A minibinder for a Planctomycetota DUF3750 protein

A tryptophan set in a loop is the landmark of this site on a DUF3750 domain-containing protein from Planctomycetota. Neighbouring loops add more aromatic and aliphatic side chains, and a nearby helix carries a lysine and an arginine. The binder has 63 residues and meets the site with two helices.

Target, possibly one domain of the protein: MSAEAPSALSVQLWAARIPGILAFAEHYWLEIRDGAGNERWEVWQRPDAGGVSWGHLHRDLLPLESGVGNGPGRLVARWEGDVASRLRSRLTASPTTYPWIHRYRLWPGPNSNTYVQWVLGRGHVLGWRGFGKRFAFRCLRNG

Starting binder: MSSRDKRIKQARVLLKIAVEIVKDVIKQIKENGDNLDEESREDIKEMLKQAKAFLKVAKKLLD

This is the structural model for those sequences.
């Protein structure tokens, strides 16, 4: 019963098209949803732009369902149970474990989609519009 | 700088990105040799789709 309550932990993958000439691309982010509160985790082009931040990594920079200037966010995937617990642990540790907090480059990365792909690991591969996702694999594989 | 000049500079950047993607595809094909499995082929096709998107926008900027 308690695990079924509205406060049950989930981790959600969200996406929104970016504005401008690169509108074929998407910005991905992750959300932690539970009864104690909800958090939005993402890498942003500008460092320390708002919310709680560690370079380009931000918690709660933008409202939970907000796009980034070209339409609203959309829910892509959702995890619960043990998977959600592991993802939450990676997200909350990411300010000290994510390797590229102070680097941002649209191509080949590291960028917002690099971060999300790094958190998800190989358990979920972002869609084709997630430019920069492969940076999470190529650099770690060689290092 | 003129609006046209800005579009030309943007097109060059997008073309450069598309070229880098194609170079990565060529490298993956060389590394896999004759052993392109389904996962590798799908990954390559996705990369080509990404390069195509950059080329389409670059072409549009030059119109």
């Amino acid at each position: 019963m308690s695990a079924e309550a509205p406060s049950a932990l989930s981790v959600q993958l969200w996406a929104a098209r970016i504005p401008g000439i690169l509108a074929f691309a998407e910005h991905y982010w992750l959300e932690i949803r539970d009864g104690a509160g909800n958090e939005r985790w993402e890498v942003w082009q500008r460092p320390d732009a708002g919310g709680v931040s560690w370079g380009h990594l931000h918690r709660d920079l933008l409202p939970l369902e907000s796009g980034v200037g070209n339409g609203p966010g959309r829910l892509v995937a959702r995890w619960e149970g043990d998977v959600a617990s592991r993802l939450r642990s990676r997200l909350t540790a990411s300010p000290t474990t994510y390797p590229w907090i102070h680097r941002y480059r649209l191509w080949p990365g590291p960028n917002s989609n690099t971060y999300v792909q790094w958190v998800l690991g190989r358990g979920h591969v972002l869609g084709w519009r997630g430019f920069g996702k492969r940076f999470a694999f190529r650099c770690l594989r060689n290092g | 700088m003129s609006s046209r000049d800005k579009r030309i500079k943007q097109a060059r950047v997008l073309l450069k990105i598309a070229v880098e993607i194609v170079k990565d595809v060529i490298k993956q094909i060389k590394e896999n040799g004759d052993n392109l499995d389904e996962e590798s082929r799908e990954d390559i096709k996705e990369m080509l789709k990404q390069a195509k998107a950059f080329l389409k926008v670059a072409k549009k900027l030059l119109d």

Nothing here is measured: structures are predicted, and each effect comes from comparing modelled interfaces. Every candidate is built on the template, the best design so far. Changes are always in the binder.

Candidate 1 carries p.Glu46Leu and p.Leu61Asp, both in helix 2. Glu46 lies against target Trp128 and forms salt bridges with target Lys133 and Arg134, while Leu61 touches target Ile21. As far as predicted binding goes, the pair is strongly detrimental. No reliable complex emerges. Losing an acid beside two positive charges and putting one beside a hydrocarbon could both contribute.

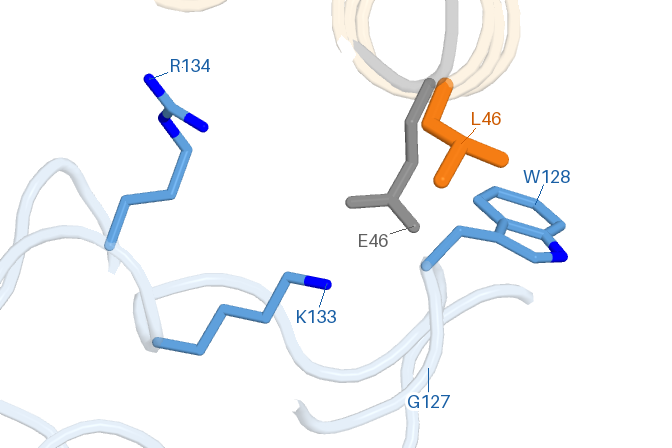
The p.Glu46Leu change near target Trp128, Lys133 and Arg134, with the old side chain gray, the new one orange and target residues blue. Each close-up shows one of several predicted models, with close polar atoms joined by dashes; the text counts only contacts that most of the models share.

Candidate 2 combines p.Leu14Arg and p.Asp24Ile in helix 1 with p.Glu46Tyr. Leu14 touches target Leu22, Asp24 pairs with target Arg138, and Glu46 with target Lys133 and Arg134. Incorporating these is expected to reduce affinity sharply. The binder's placement becomes uncertain, perhaps because it trades two acids for an arginine while facing a basic surface.

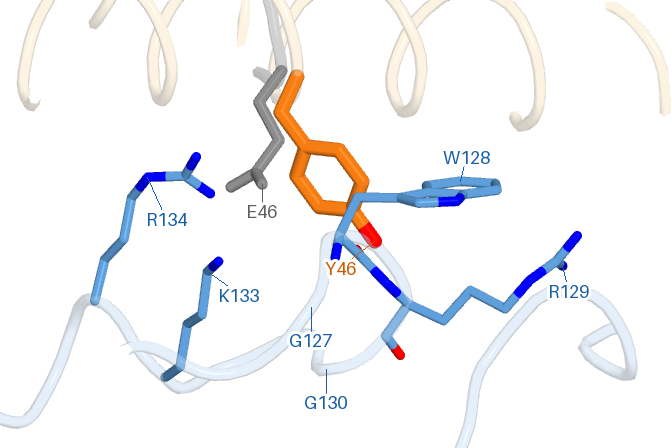
The p.Glu46Tyr change, overlaid on the template's pose, near target Trp128, Lys133 and Arg134.

Candidate 3 has p.Ile17Leu and p.Val57Gln. Ile17 rests on target Trp107, and Val57 on target Ile21 and Phe24. Predicted effect on the binder's hold: much looser. There is no dependable structure to inspect, but a polar amide may suit that greasy patch poorly.

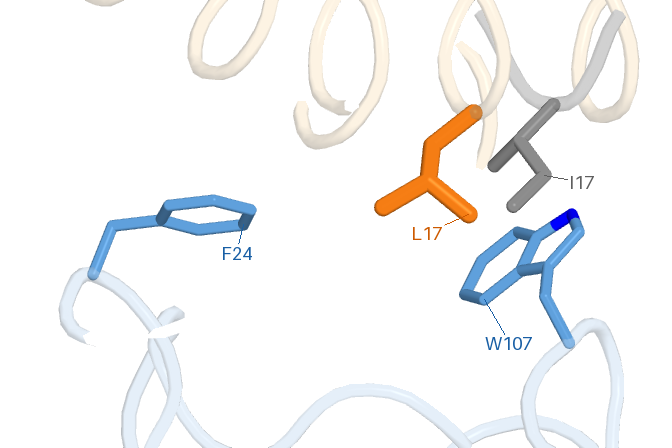
The p.Ile17Leu change near target Phe24 and Trp107.

Candidate 4 makes p.Asp43Tyr and p.Lys49Leu in helix 2. Asp43 forms a salt bridge with target Arg134, and Lys49 lies along target Trp128. Computed affinity decreases steeply relative to the template. The model cannot settle on a complex. Tyrosine cannot supply the charge pairing, and leucine may be a poor substitute for lysine's long chain beside the ring.

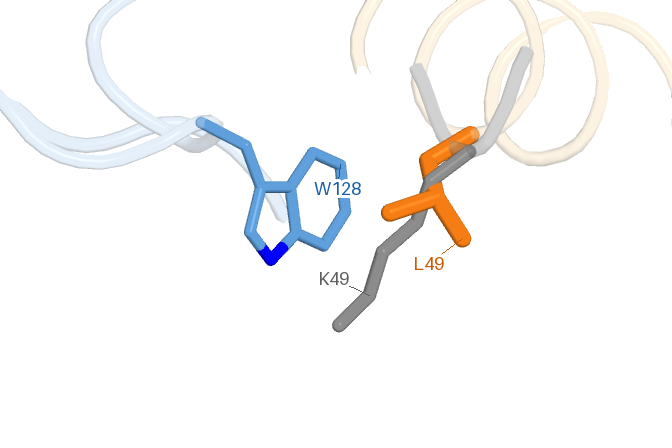
The p.Lys49Leu change beside target Trp128.

Candidate 5 brings p.Ile17Met, p.Asp43Glu and p.Phe54Glu. Ile17 meets target Trp107, Asp43 meets target Arg134, and Phe54 sits among target Leu22, Phe24 and Phe131. Afterwards the binder is predicted to hold on far more loosely than the template does. No convincing arrangement is found. Burying a charge in the aromatic cluster is the likeliest cost.

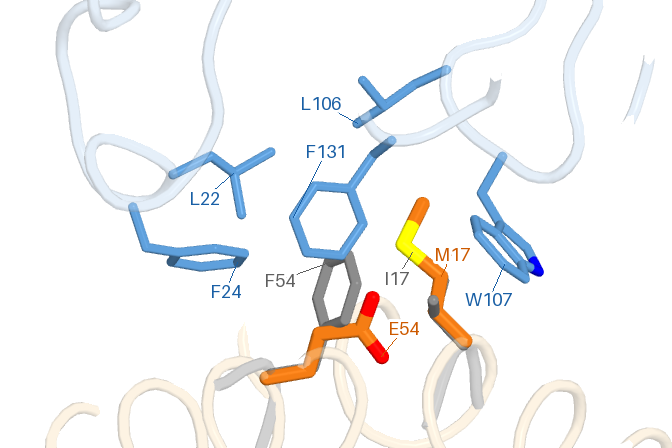
The p.Phe54Glu and p.Ile17Met changes, overlaid on the template's pose, among target Leu22, Phe24, Leu106, Trp107 and Phe131.

Candidate 6 carries p.Glu20Val, p.Lys49Gln and p.Phe54Met. Glu20 only grazes target Trp107, Lys49 rests on target Trp128, and Phe54 contacts target Leu22, Phe24 and Phe131. For modelled binding, the set is detrimental. Val20 and Gln49 keep the old contacts, and Met54 keeps both phenylalanines, but neither it nor binder Leu14 reaches target Leu22. The packing is thinner, with nothing gained in exchange, which may explain the decline.

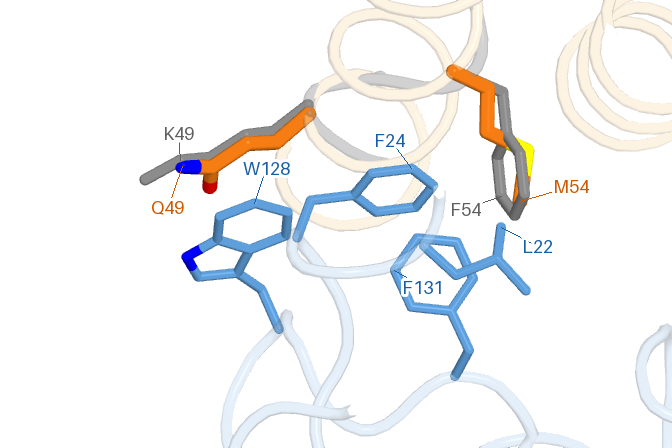
The p.Phe54Met and p.Lys49Gln changes near target Leu22, Phe24, Trp128 and Phe131.

Candidate 7 applies p.Ile21Arg and p.Asp24Asn to helix 1. The binder's Ile21 sits against target Trp107, and Asp24 pairs with target Arg138. Incorporating both is predicted to cut affinity severely. The docking is unreliable, plausibly because the helix loses a hydrophobic contact and turns more positive near target arginines.

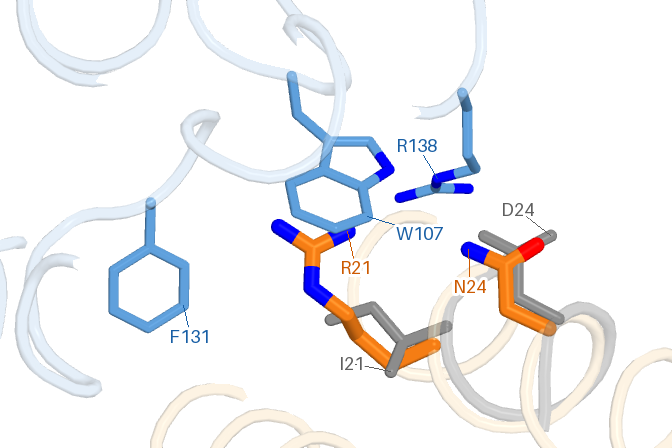
The p.Ile21Arg and p.Asp24Asn changes, overlaid on the template's pose, near target Trp107, Phe131 and Arg138.

Candidate 8 joins p.Ile21Val to p.Glu46Leu. Binder Ile21 touches target Trp107, and Glu46 touches target Trp128, Lys133 and Arg134. Expected effect on the hold: far looser. Again no trustworthy complex forms. Every candidate so far without an acid at 46 fares badly, which suggests the charge matters, though other changes always accompany its loss.

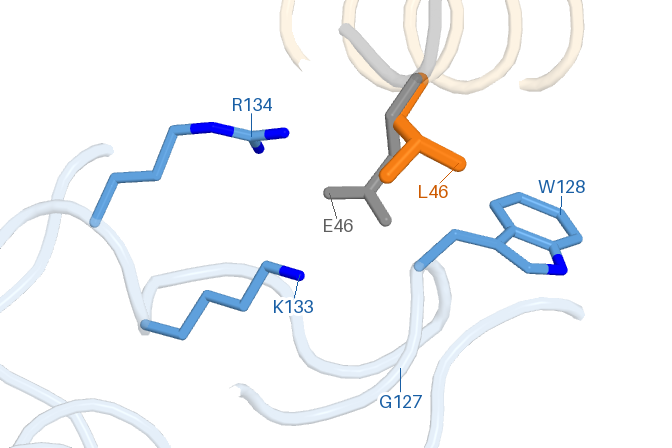
The p.Glu46Leu change, overlaid on the template's pose, near target Trp128, Lys133 and Arg134.

Candidate 9 has p.Met47Tyr and p.Leu61Phe in helix 2. Met47 leans on target Arg134, and Leu61 on target Ile21. Predicted affinity decreases against the template. Both rings keep those partners, and Tyr47 adds target Trp107. Binder Glu39 gains a salt bridge to target Arg122 and binder Asp43 settles against Arg134, but binder Gln50 loses its hydrogen bond to Arg134 and binder Leu14 leaves target Leu22. These mixed contacts give no clear explanation.

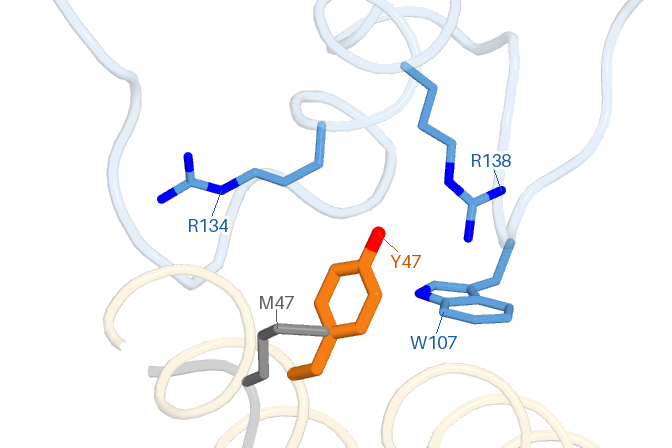
The p.Met47Tyr change near target Trp107, Arg134 and Arg138.

Candidate 10 combines p.Leu14Val, p.Ala53Lys and p.Phe54Tyr. Leu14 meets target Leu22, Ala53 nestles against target Phe24 and Trp128, and Phe54 contacts target Leu22, Phe24 and Phe131. In the model, the binder then holds on much more loosely than the template. Its position is unresolved. Lysine may not fit alanine's space, and tyrosine brings a hydroxyl into nonpolar surroundings.

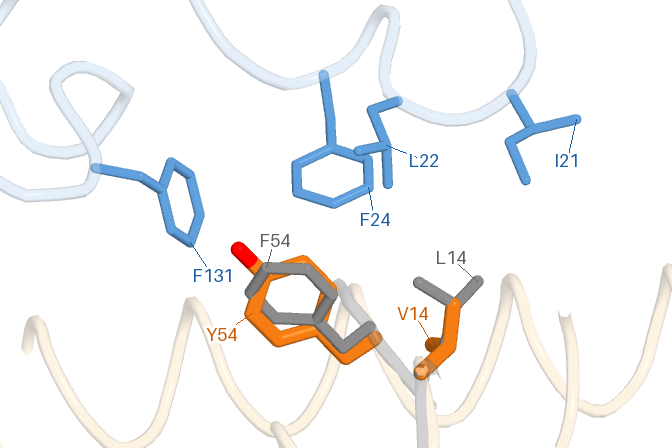
The p.Phe54Tyr and p.Leu14Val changes, overlaid on the template's pose, near target Ile21, Leu22, Phe24 and Phe131.

Candidate 11 makes p.Asp24Glu, p.Met47Lys and p.Val57Phe. Asp24 pairs with target Arg138, Met47 touches target Arg134, and Val57 touches target Ile21 and Phe24. Where computed binding is concerned, the trio is highly detrimental. No credible complex results. Lysine could repel Arg134, and a rigid ring could crowd position 57. The starting binder remains the template.

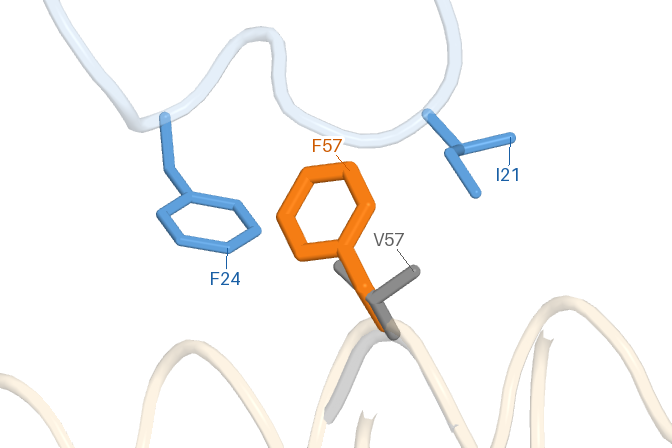
The p.Val57Phe change near target Ile21 and Phe24.

Candidate 12 brings p.Asp24Glu, p.Gln28Ile and p.Glu46Asp. Asp24 pairs with target Arg138, Gln28 in helix 1 has no steady partner, and Glu46 contacts target Trp128, Lys133 and Arg134. Incorporating these is predicted to boost affinity, and all three enter the template. Glu24 now pairs with Arg134, which Ile28 brushes, while Asp46 keeps Trp128 and Lys133 but releases Arg134. The acids may share out the positive charges more comfortably. Binder Glu39 gains target Arg122, binder Leu14 loses target Leu22, and binder Gln50 loses its hydrogen bond to Arg134. Those same shifts occur in candidate 9, so alone they cannot explain the gain.

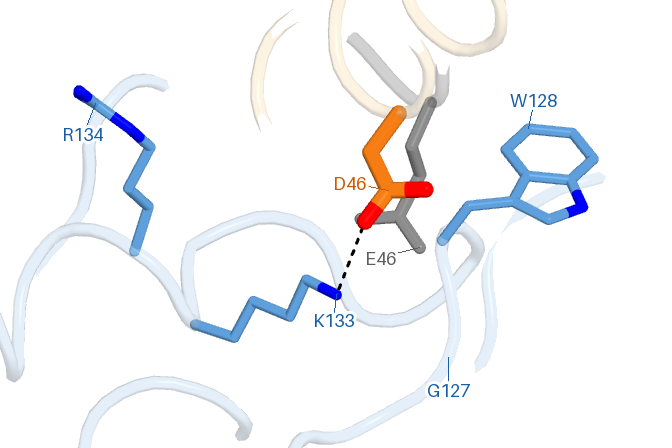
The p.Glu46Asp change near target Trp128, Lys133 and Arg134.

Candidate 13 carries p.Glu20Ser and p.Phe54Val. Glu20 skims target Trp107, and in this template Phe54 touches target Leu22, Phe24, Leu106 and Phe131. Modelled effect on the hold: tighter, so both changes are kept. Ser20 rests against Trp107 and hydrogen-bonds to it, while Val54 retains only the two phenylalanines. The new bond, which valine's side chain in candidate 6 cannot offer, may outweigh the lost packing, or the smaller residues may let the helices sit closer.

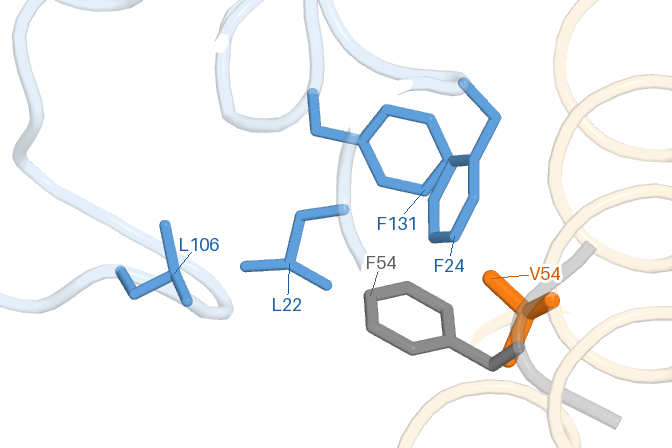
The p.Phe54Val change among target Leu22, Phe24, Leu106 and Phe131.

Candidate 14 has p.Glu38Asp, p.Met47Leu and p.Val57Met, all in helix 2. Glu38 has no lasting target contact, Met47 leans on target Arg134, and Val57 now touches only target Phe24. Computed affinity increases over the template, and all three go forward. Asp38 stays free and Leu47 keeps Arg134. Met57 spans target Phe24 and Ile21, and binder Leu61 regains that isoleucine. A flexible nonpolar chain may fill this patch better than glutamine or phenylalanine, though its share of the gain is not isolated.

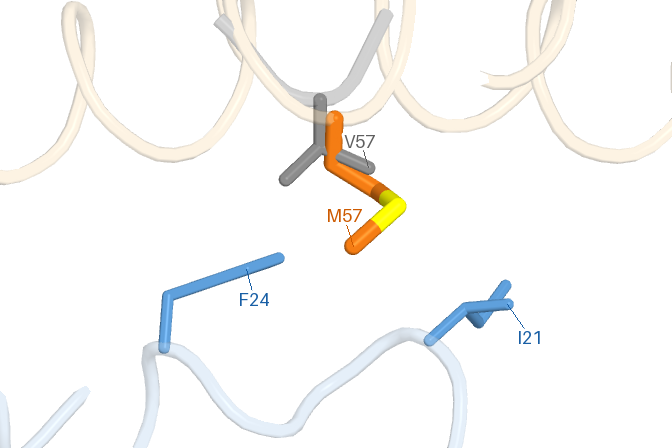
The p.Val57Met change near target Ile21 and Phe24.

Candidate 15 applies p.Gln50Met and p.Val54Leu. Gln50, in helix 2, hydrogen-bonds to the backbone of target Trp128 and lies against that residue and target Phe131. Val54 touches target Phe24 and Phe131. The binder is then expected to hold on more loosely than the template. Met50 touches target Phe24, Trp128, Arg129 and Phe131 but makes no hydrogen bond, and Leu54 loses Phe131. Binder Leu14 and Ile17 pick up target Ile21 and Phe131, respectively. The added packing apparently does not repay the losses.

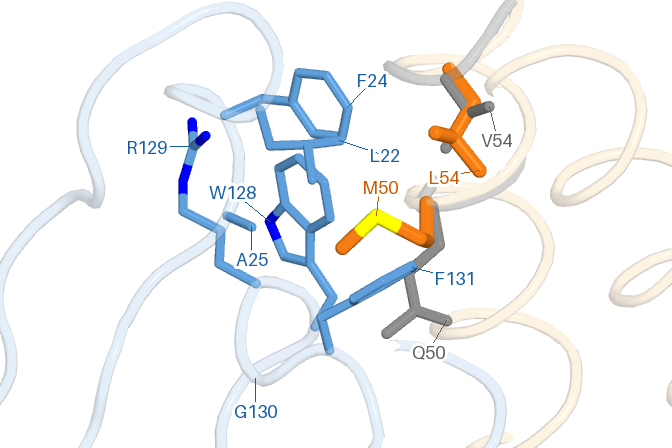
The p.Gln50Met and p.Val54Leu changes near target Phe24, Trp128, Arg129 and Phe131.

Candidate 16 combines p.Lys49Val, p.Gln50Val and p.Met57Asn. Lys49 lies on target Trp128, Gln50 bonds to its backbone and touches target Phe131, and Met57 covers target Ile21 and Phe24. In terms of predicted binding, the set is strongly detrimental. Both valines keep the packing, but the backbone bond disappears. Asn57 still touches Phe24 and swaps packing on target Ile21 for a hydrogen bond to its backbone. Binder Leu14 gains that isoleucine, while binder Val54 loses Phe131. The missing bond at 50 and reduced hydrophobic cover probably both count.

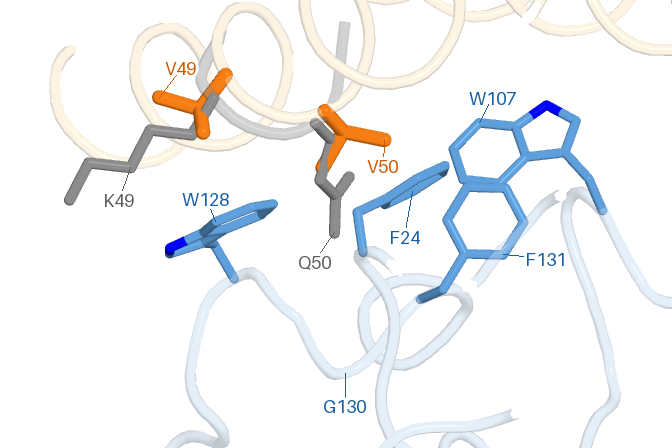
The p.Gln50Val and p.Lys49Val changes near target Phe24, Trp107, Trp128 and Phe131.

Candidate 14 is the best design overall, with a confidently modelled interface and predicted binding far better than the start. It carries p.Glu20Ser, p.Asp24Glu, p.Gln28Ile, p.Glu38Asp, p.Glu46Asp, p.Met47Leu, p.Phe54Val and p.Val57Met.

Final binder: MSSRDKRIKQARVLLKIAVSIVKEVIKIIKENGDNLDDESREDIKDLLKQAKAVLKMAKKLLD

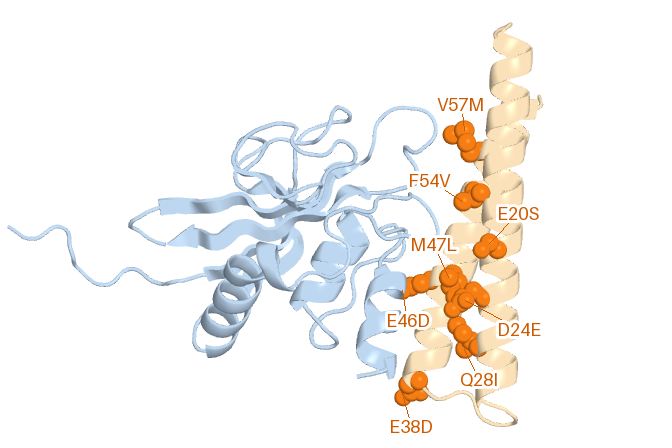
The whole final complex, with the target pale blue, the binder pale orange and side chains that differ from the start as orange spheres.

The predictions favor a nonpolar centre bordered by acids, although every change is tested in company, so each preference is an inference. Binder Ala53, Val54, Met57 and Leu61 cover the patch formed by target Ile21, Phe24, Trp128 and Phe131, with small side chains at 53 and 54 and a longer, flexible one at 57. Binder Gln50 supplies a hydrogen bond to the backbone of target Trp128, flanked by binder Lys49 on that residue. Target Trp107 takes binder isoleucines at 17 and 21 and a small hydrogen-bonding residue at 20. Binder acids at 24 and 43 meet target Arg134, beside an aliphatic residue at 47, and those at 46 and 39 meet target Lys133 and Arg122.

The predictions argue against removing the acids at 24, 43 or 46, adding positive charge at 21, 47 or 53, placing polar groups at 54, 57 or 61, introducing rings at 47, 57 or 61, and trading the hydrogen bond at 50 for extra packing.